# Antibody variants against an XRE family transcriptional regulator

The starting design is an antibody Fv that sits against a mostly helical patch of an XRE family transcriptional regulator from Acetobacteraceae. All structures and binding outcomes here are computed, and none is measured.

Target sequence: MTQNITGRPIASMRSILADAVEMAGGQNAWARRTGIPQSVVSETLNERREVSESIVNALGYVTRTVCIPMKGQNHA

Starting design: VH: QVQLVQSGAEVKKPGSSVKVSCKASGYTFTNYVIHWVRQAPGQGLEWIGVIFDRNGETAYNQKFKGRATITADKSTSTAYMELSSLRSEDTAVYYCARFEYSLLLGRSSNFVWGQGTLVTVSS VL: QIQLTQSPSSLSASVGDRVTITCSASSSVHRIYWYQQKPGKAPKAWIYKTSNLYSGVPSRFSGSGSGTDYTLTISSLQPEDFATYYCQQLLNIPSTFGGGTKVEIK

The predicted pose of the binder on its target:
Amino acid sequence: MTQNITGRPIASMRSILADAVEMAGGQNAWARRTGIPQSVVSETLNERREVSESIVNALGYVTRTVCIPMKGQNHA
Amino acid sequence: QVQLVQSGAEVKKPGSSVKVSCKASGYTFTNYVIHWVRQAPGQGLEWIGVIFDRNGETAYNQKFKGRATITADKSTSTAYMELSSLRSEDTAVYYCARFEYSLLLGRSSNFVWGQGTLVTVSS
Amino acid sequence: QIQLTQSPSSLSASVGDRVTITCSASSSVHRIYWYQQKPGKAPKAWIYKTSNLYSGVPSRFSGSGSGTDYTLTISSLQPEDFATYYCQQLLNIPSTFGGGTKVEIK
């Protein structure tokens, strides 16, 4: 099986996490099923913590590091 | 795309039970949940509980735990909510609502309500 | 349990007015769902995930907010917008609704 894979910024996974939490029956239920501490789930949703690789993997994704061009700035 | 059709209105005596059905038609999906919500005359919306299609797990508002039972029959695409030990304050319109989600499509969501079932509890 | 407080509980406005309804949560909920309900009818999904309009919802409606404070705005009120609007959170069990905001047209 071959898939076309489109990458996204890791921070965009917060919306996917919130969807998964709603489908699991709340933060505690999702945390229990994935083994991720509930506090980490809550802090990630509240933007008090960056999205971790463990959360990305629990959502069924993997991380890849890419290099993007540095954007120019106005020059005086 | 999806329609939810609920069973007809019921009149019940205090102390009895009612079982409301909610049948889904006109579609096929992989991920969904069924919520149950009620609305007493002239009042707002009150969440009763939910059932998840993936494993049949349920969660309830503590107010109704012990009295409410939510089930589903996948072969008929029908969910049920049974409320026991009825009281006059249980008189309400009972709604089912179906939430759909697809991880493959990102954040696609679909939330559809049934037409409601009036349950009247009177002596 | 997360309490959602809607304000105002009711309002009257003229056709063409800008109307804003608020939904305040007792703790962070990250997103809010909005429903429109007309008398005698089932609620309709109106706005999902804070700011996304459900299919068929007129573009004069918008939603915004984050954390504990959320709004539904009608940029130019129309007669068909007479209804009660409810907010809901789905991230925490039990799921909870706001008390509703009844919008009346003068």

Residues are numbered sequentially along each chain, not by an antibody scheme, and binder residues are marked VH or VL. VL Arg31 forms salt bridges with target Asp19 and Glu22, while VL Lys49 also pairs with that aspartate and VL Tyr33 hydrogen-bonds to the glutamate. VH Val33, Phe52, Phe99 and Tyr101 gather around target Met23. Each variant is compared with the working design, the best so far, which at first is the starting design.

1. VL His30 only grazes target Leu45. If you tried VL His30Tyr, what outcome for binding would you anticipate? A predicted improvement, and this variant becomes the working design. The tyrosine lies against target Arg14, Ser15 and Ala18 and hydrogen-bonds to the Ser15 backbone, so the larger ring probably helps by reaching helix surface that histidine misses. Elsewhere, VH Tyr101 gains a hydrogen bond to target Glu22, and VH Phe99 leaves target Met23.

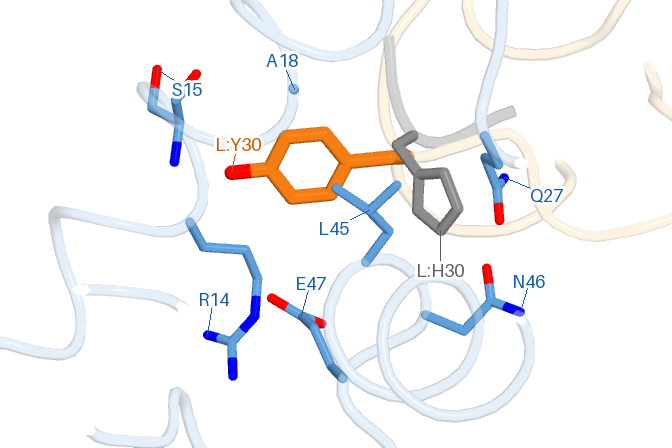
VL His30Tyr is shown with the old side chain gray, the new one orange, and target residues including Arg14, Ser15 and Ala18 blue. Dashes in these pictures mark polar contacts in a single prediction; the text counts only contacts that most of the models share.

2. VL Lys49 pairs with target Asp19, and VL Leu90 rests on target Glu22. Following VL Lys49Val/Leu90Gln, how does the binder compare with the working design? It is predicted to bind worse. No reliable pose emerges. Losing the salt bridge or the nonpolar contact could explain the decline, but the mutations are not separated.

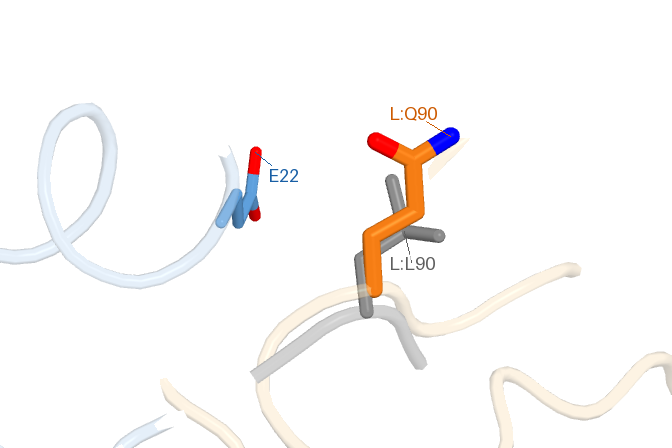
VL Leu90Gln is shown beside target Glu22.

3. VH Asn31 and Tyr32 each brush target Met23. Is the VH Asn31Val/Tyr32Asp variant better, worse or the same for binding? About the same in the prediction, so it is not kept. Neither new residue holds a contact with the target, which suggests that both positions are peripheral. VH Glu57 gains a salt bridge to target Arg32 without evident benefit.

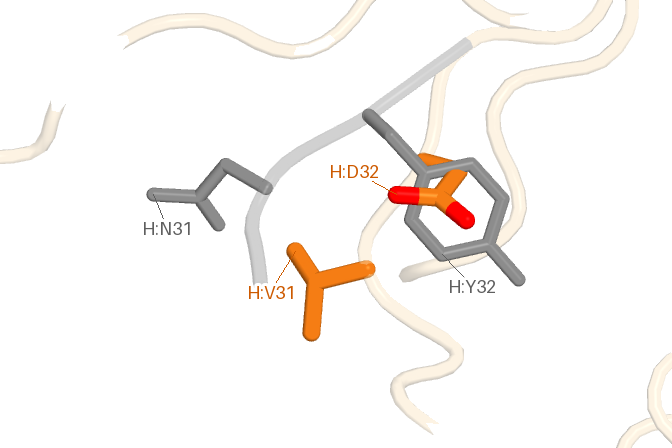
VH Asn31Val/Tyr32Asp is shown with the old binder laid onto the new pose and no target residue near enough to draw.

4. VL Arg31 touches target Ala18 and bridges target Asp19 and Glu22. Would VL Arg31Lys make the binder better? Probably not; predicted binding is far worse. The complex cannot be modelled with confidence. Lysine keeps the positive charge, so the site seems to need arginine's broad guanidinium group, which can span carboxylates on neighboring helical turns.

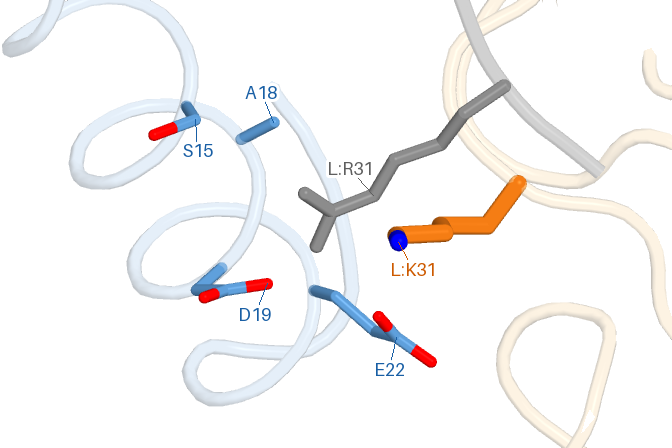
VL Arg31Lys is shown with target Ser15, Ala18, Asp19 and Glu22.

5. VH Val33 contacts target Met23, while VL Tyr33 lies against target Glu22 and hydrogen-bonds to it. Briefly, what does VH Val33Asp/VL Tyr33His do to binding? It is predicted to impair it. The aspartate hardly reaches target Met23, the histidine keeps only the hydrogen bond, and VL Leu91 loses target Leu45. Poorer packing is a likely cause, though either mutation could be responsible.

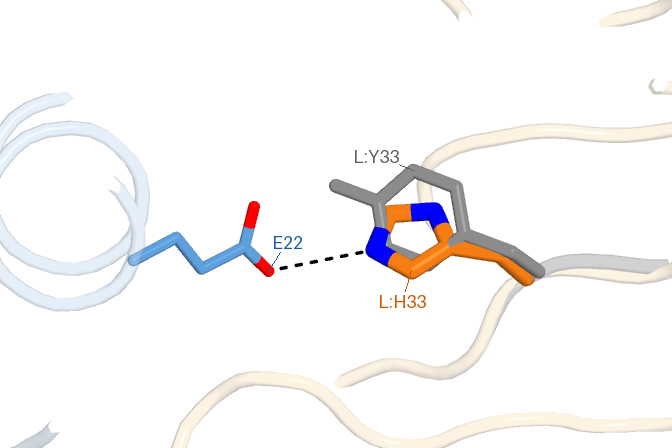
VL Tyr33His is shown next to target Glu22.

6. VH Tyr101 touches target Asp19, Glu22 and Met23 and hydrogen-bonds to the glutamate, while VL Ile93 rests on target Gly25. What would you anticipate from VH Tyr101Leu/VL Ile93Asp? An improvement in computed binding, and both mutations are carried forward. The pose shifts, and the leucine retains only target Met23. The aspartate meets target Gly26 and Asn28, hydrogen-bonding to the backbone of Gln27, Asn28 and Ala29 and to the Asn28 side chain. VH Phe99 regains target Met23 and VH Glu57 settles against target Arg33, while VH Phe52 leaves target Ala24 and Gly25. A carboxylate suits the exposed backbone amides at the start of a helix, which may explain the gain, but neither mutation is tested alone.

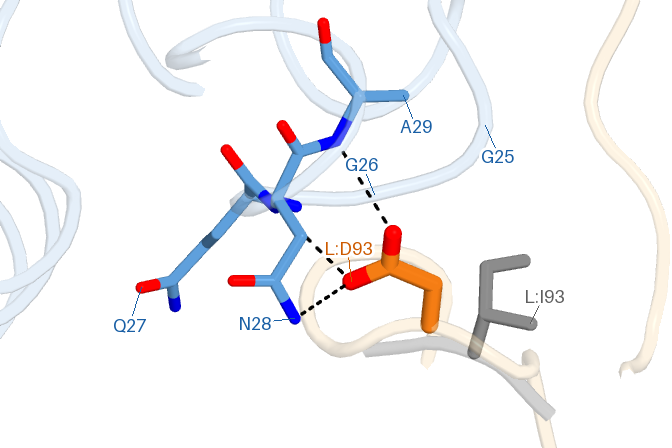
VL Ile93Asp is shown with target Gly25 through Ala29.

7. VL Lys49 forms a salt bridge with target Asp19. Following VL Lys49Tyr, how does the binder compare with the working design? It is predicted to bind far worse. Tyrosine still hydrogen-bonds to the aspartate, but a neutral donor apparently cannot replace the charge. That reading also fits the decline of the variant with valine here.

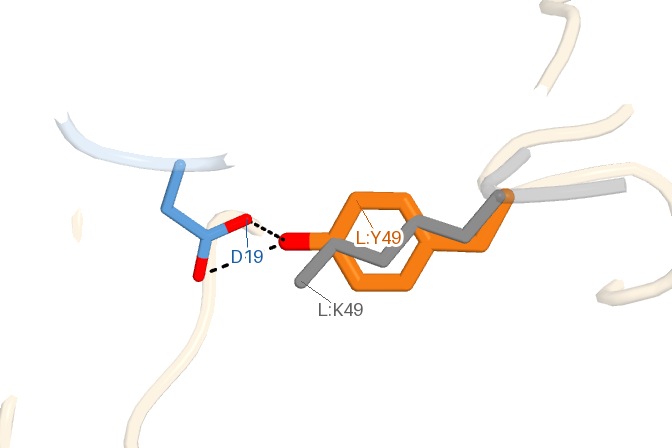
VL Lys49Tyr is shown beside target Asp19.

8. VH Val33 sits against target Met23, and VL Arg31 engages target Ala18, Asp19 and Glu22. Is VH Val33Leu/VL Arg31Leu better, worse or the same for binding? Far worse, by prediction. There is no dependable pose to inspect. Removing the arginine's salt bridges is the likeliest cause, although this pair cannot show what the larger VH side chain does.

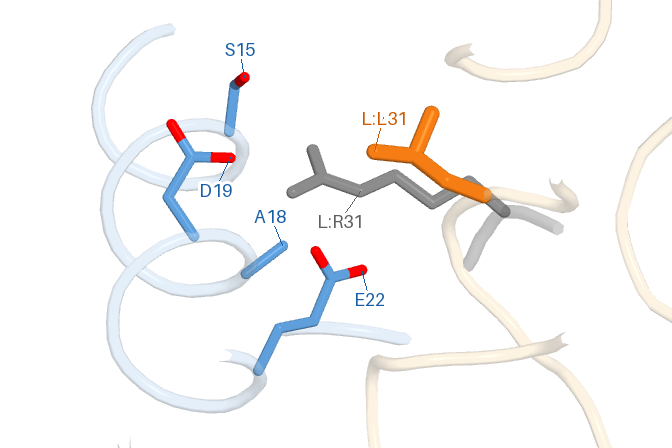
VL Arg31Leu is laid onto the earlier design's pose near target Ser15, Ala18, Asp19 and Glu22.

9. VH Glu57 lies against target Arg33 in a salt bridge, and VL Arg31 holds target Ala18, Asp19 and Glu22. Would VH Glu57Tyr/VL Arg31Val make the binder better? Probably not; modelled binding is far worse. The binder's placement becomes uncertain. Both mutations remove charge pairs, but the sensitivity of VL Arg31 even to lysine makes its loss the stronger suspect.

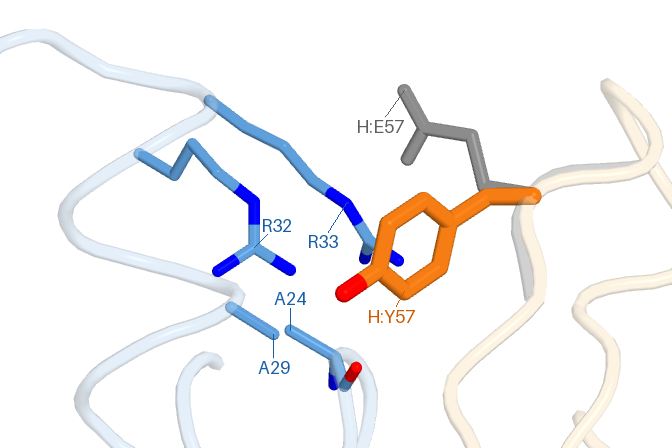
VH Glu57Tyr is laid onto the earlier design's pose near target Ala24, Ala29, Arg32 and Arg33.

10. VH Leu104 makes glancing contact with target Asp19. In short, what does VH Leu104Asp do to binding? It has essentially no predicted effect, and the working design stays. The new aspartate has no lasting target contact, and VH Phe99 loses target Met23. The position probably lies too far out for the added charge to matter.

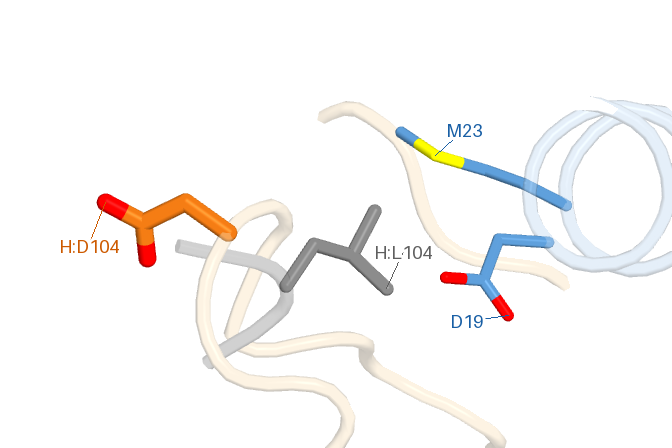
VH Leu104Asp is shown with target Asp19 and Met23.

11. VL Arg31 lies over target Ala18 and pairs with target Asp19 and Glu22. If you tried VL Arg31Leu alone, what would you anticipate? A large decline in predicted binding. No trustworthy pose is found. This mutation does the damage even without VH Val33Leu, presumably because leucine offers the acidic side chains neither charge nor hydrogen bonds.

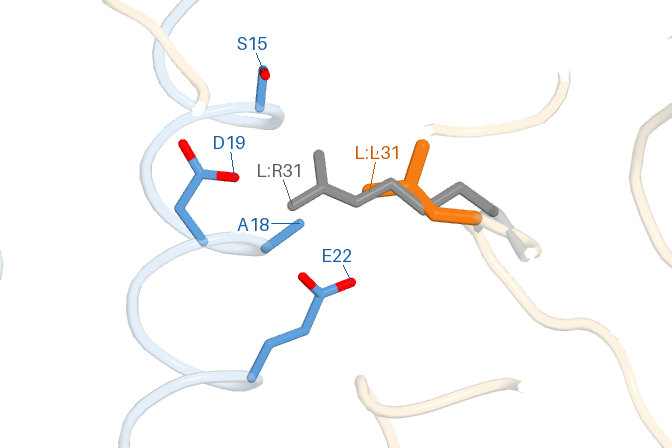
VL Arg31Leu is overlaid on the earlier design's pose with target Ser15, Ala18, Asp19 and Glu22.

12. VH Val50 skims target Met23, Ala24 and Gly25, while VL Arg31 meets target Ala18, Asp19 and Glu22. After VH Val50Asn/VL Arg31Lys, how does the binder compare with the working design? It is expected to bind far worse. The pose is unresolved, as it is with the lysine alone. Loss of the arginine could account for the whole result, leaving the asparagine's effect unknown.

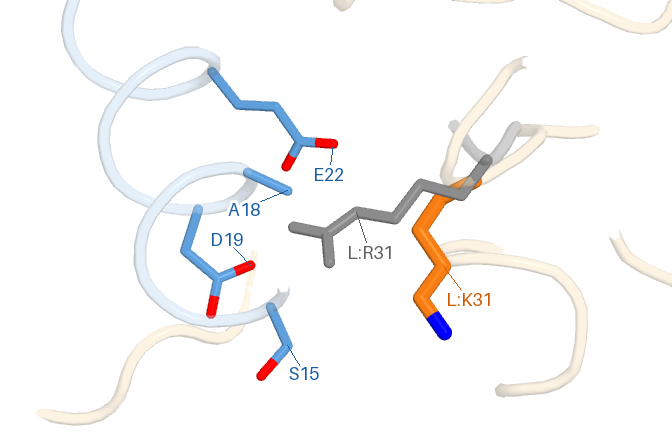
VL Arg31Lys is shown near target Ser15, Ala18, Asp19 and Glu22.

13. VH Thr58 hydrogen-bonds through its backbone to target Arg33. Is VH Thr58Glu better, worse or the same for binding? About the same as computed, and it is not adopted. The pose shifts, and the glutamate finds no stable partner. VH Phe52 gains target Gly25 and Ala29, but VH Val33 loses target Met23. VH Glu57 parts from target Arg33, and the like-charged VH Arg54 approaches it. These changes may roughly cancel.

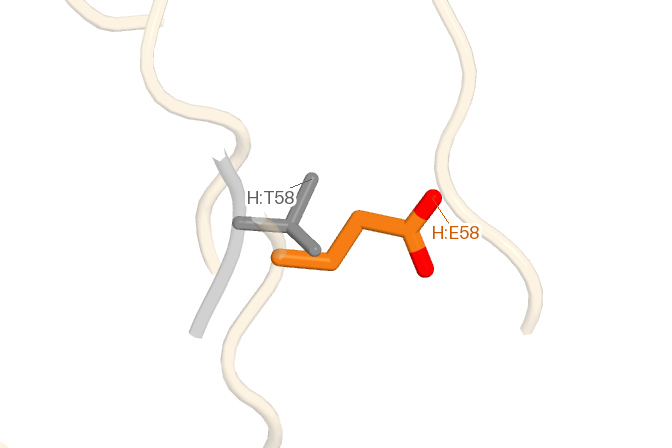
VH Thr58Glu is shown with the old binder laid onto the new pose and no target residue close enough to draw.

14. VL Tyr30 covers target Arg14, Ser15 and Ala18. Would VL Tyr30Asp make the binder better? Probably not; it is predicted to bind worse. Aspartate only grazes target Ala18 and Leu45, and VL Ser28 loses its hydrogen bond to target Asn46. New contacts from VH Leu101 and Leu103 to target Asp19, and added packing of VL Arg31 against target Glu22, do not compensate. Like histidine, aspartate seems too small to cover this surface.

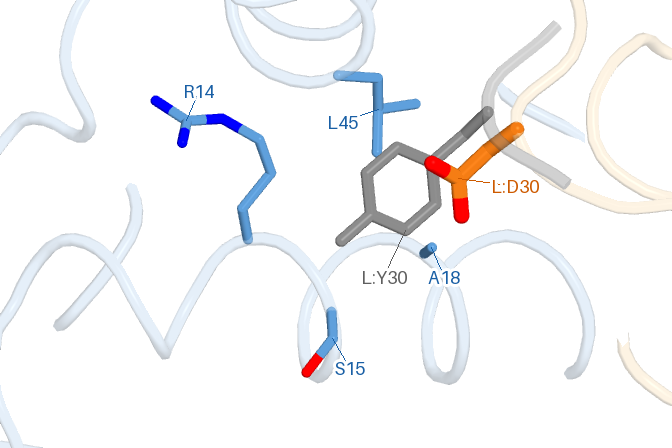
VL Tyr30Asp is shown with target Arg14, Ser15, Ala18 and Leu45.

15. VL Arg31 contacts target Ala18, Asp19 and Glu22, and VL Leu90 leans on the same glutamate. Briefly, how does VL Arg31Asn/Leu90Tyr affect binding? It is predicted to impair it severely. No convincing pose results. Asparagine is probably too short and lacks the charge to stand in for arginine, and any effect of the tyrosine cannot be separated out.

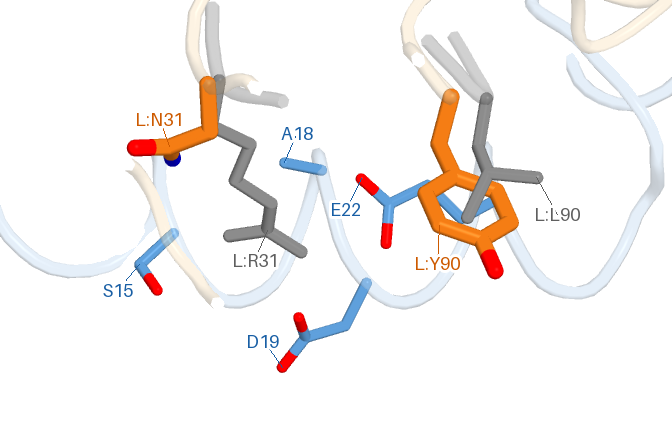
VL Arg31Asn/Leu90Tyr is laid onto the earlier design's pose beside target Ser15, Ala18, Asp19 and Glu22.

16. VH Phe52 has no persistent target contact in the working design. What outcome would you anticipate from VH Phe52Val? An improvement in predicted binding, and this variant becomes the working design. The pose shifts and the valine meets target Ala24. VH Val50 gains target Gly25, VH Phe99 gains target Glu22, and VH Leu101 gains target Asp19. The smaller side chain may let VH settle more snugly on the helix, even though VH Glu57 leaves target Arg33 and VL Ser28 loses its hydrogen bond to target Asn46.

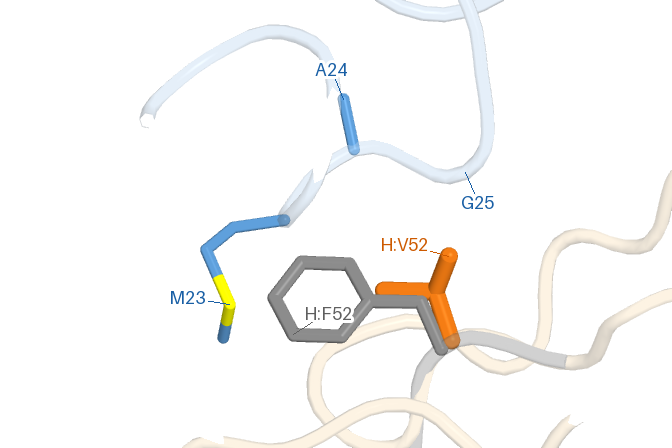
VH Phe52Val is shown near target Met23, Ala24 and Gly25, with the old binder laid onto the new pose.

17. VH Val50 rests on target Gly25, which VH Ala59 scarcely reaches. Following VH Val50Glu/Ala59Gln, how does the binder compare with the working design? It is predicted to bind comparably and is not kept. The glutamate maintains the contact with target Gly25, and the glutamine hydrogen-bonds to that residue's backbone. VL Ser28 regains its bond to target Asn46, but VH Val52 loses target Ala24, so the result may be an even trade.

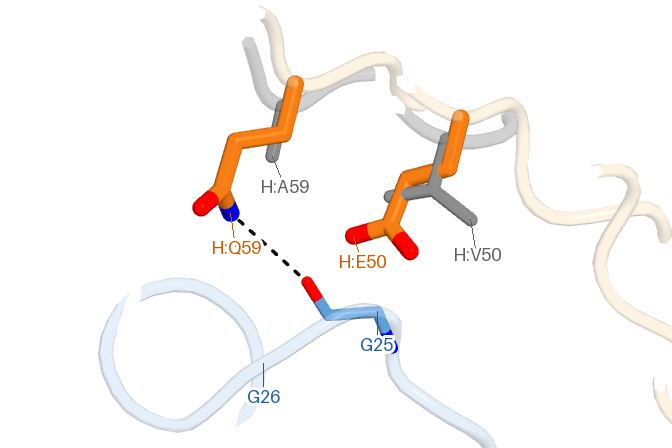
VH Val50Glu/Ala59Gln is shown with target Gly25 and Gly26.

18. VH Leu101 lies against target Asp19 and Met23. Is VH Leu101Met better, worse or the same for binding? About the same in the prediction, so leucine stays. Methionine touches the same residues, and VL Asp93 adds packing against target Asn28. These similarly sized nonpolar side chains appear interchangeable here.

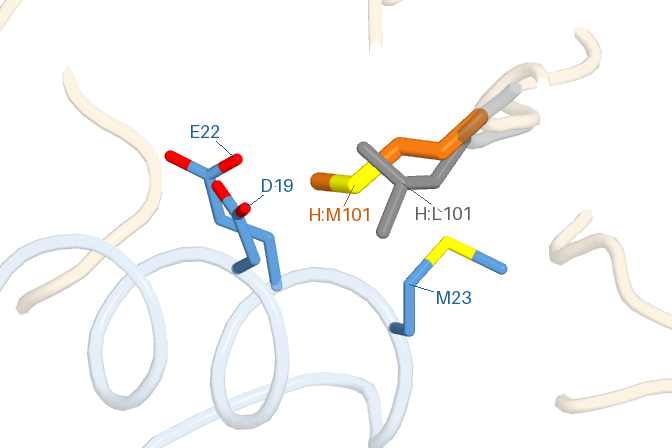
VH Leu101Met is shown with target Asp19, Glu22 and Met23.

The best design overall is variant 16, which carries VH Phe52Val/Tyr101Leu and VL His30Tyr/Ile93Asp. It is predicted to bind far better than the starting design, and its interface is modelled with confidence.

Final design: VH: QVQLVQSGAEVKKPGSSVKVSCKASGYTFTNYVIHWVRQAPGQGLEWIGVIVDRNGETAYNQKFKGRATITADKSTSTAYMELSSLRSEDTAVYYCARFELSLLLGRSSNFVWGQGTLVTVSS VL: QIQLTQSPSSLSASVGDRVTITCSASSSVYRIYWYQQKPGKAPKAWIYKTSNLYSGVPSRFSGSGSGTDYTLTISSLQPEDFATYYCQQLLNDPSTFGGGTKVEIK

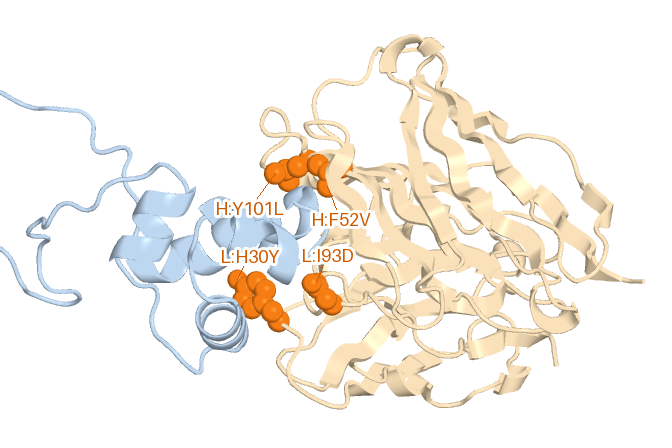
The whole final complex is shown with the target pale blue, the binder pale orange, and side chains that differ from the start as orange spheres.

Above all, the predictions favor positive charge facing target Asp19 and Glu22, supplied by arginine at VL 31 and lysine at VL 49. In the final model, VH Arg107 also pairs with target Asp19, while VL Tyr33, Leu90 and Leu91 surround target Glu22, though none of these is tested alone. A large aromatic side chain, tyrosine, is favored at VL 30 to cover target Arg14, Ser15 and Ala18. Aspartate at VL 93 appears to suit the backbone of target Gln27 and Asn28, although its benefit is seen only together with VH Leu101.

Around target Met23 and Ala24, the predictions favor nonpolar side chains of modest size: valine at VH 52, leucine or methionine at VH 101, and perhaps valine at VH 33. The mutations tried at VH 31, 32, 58 and 104 make little predicted difference, and the salt bridge to target Arg33 appears dispensable. The predictions argue against phenylalanine's bulk at VH 52, a short acidic residue at VL 30, a neutral one at VL 49, and every replacement tried for VL Arg31, including lysine.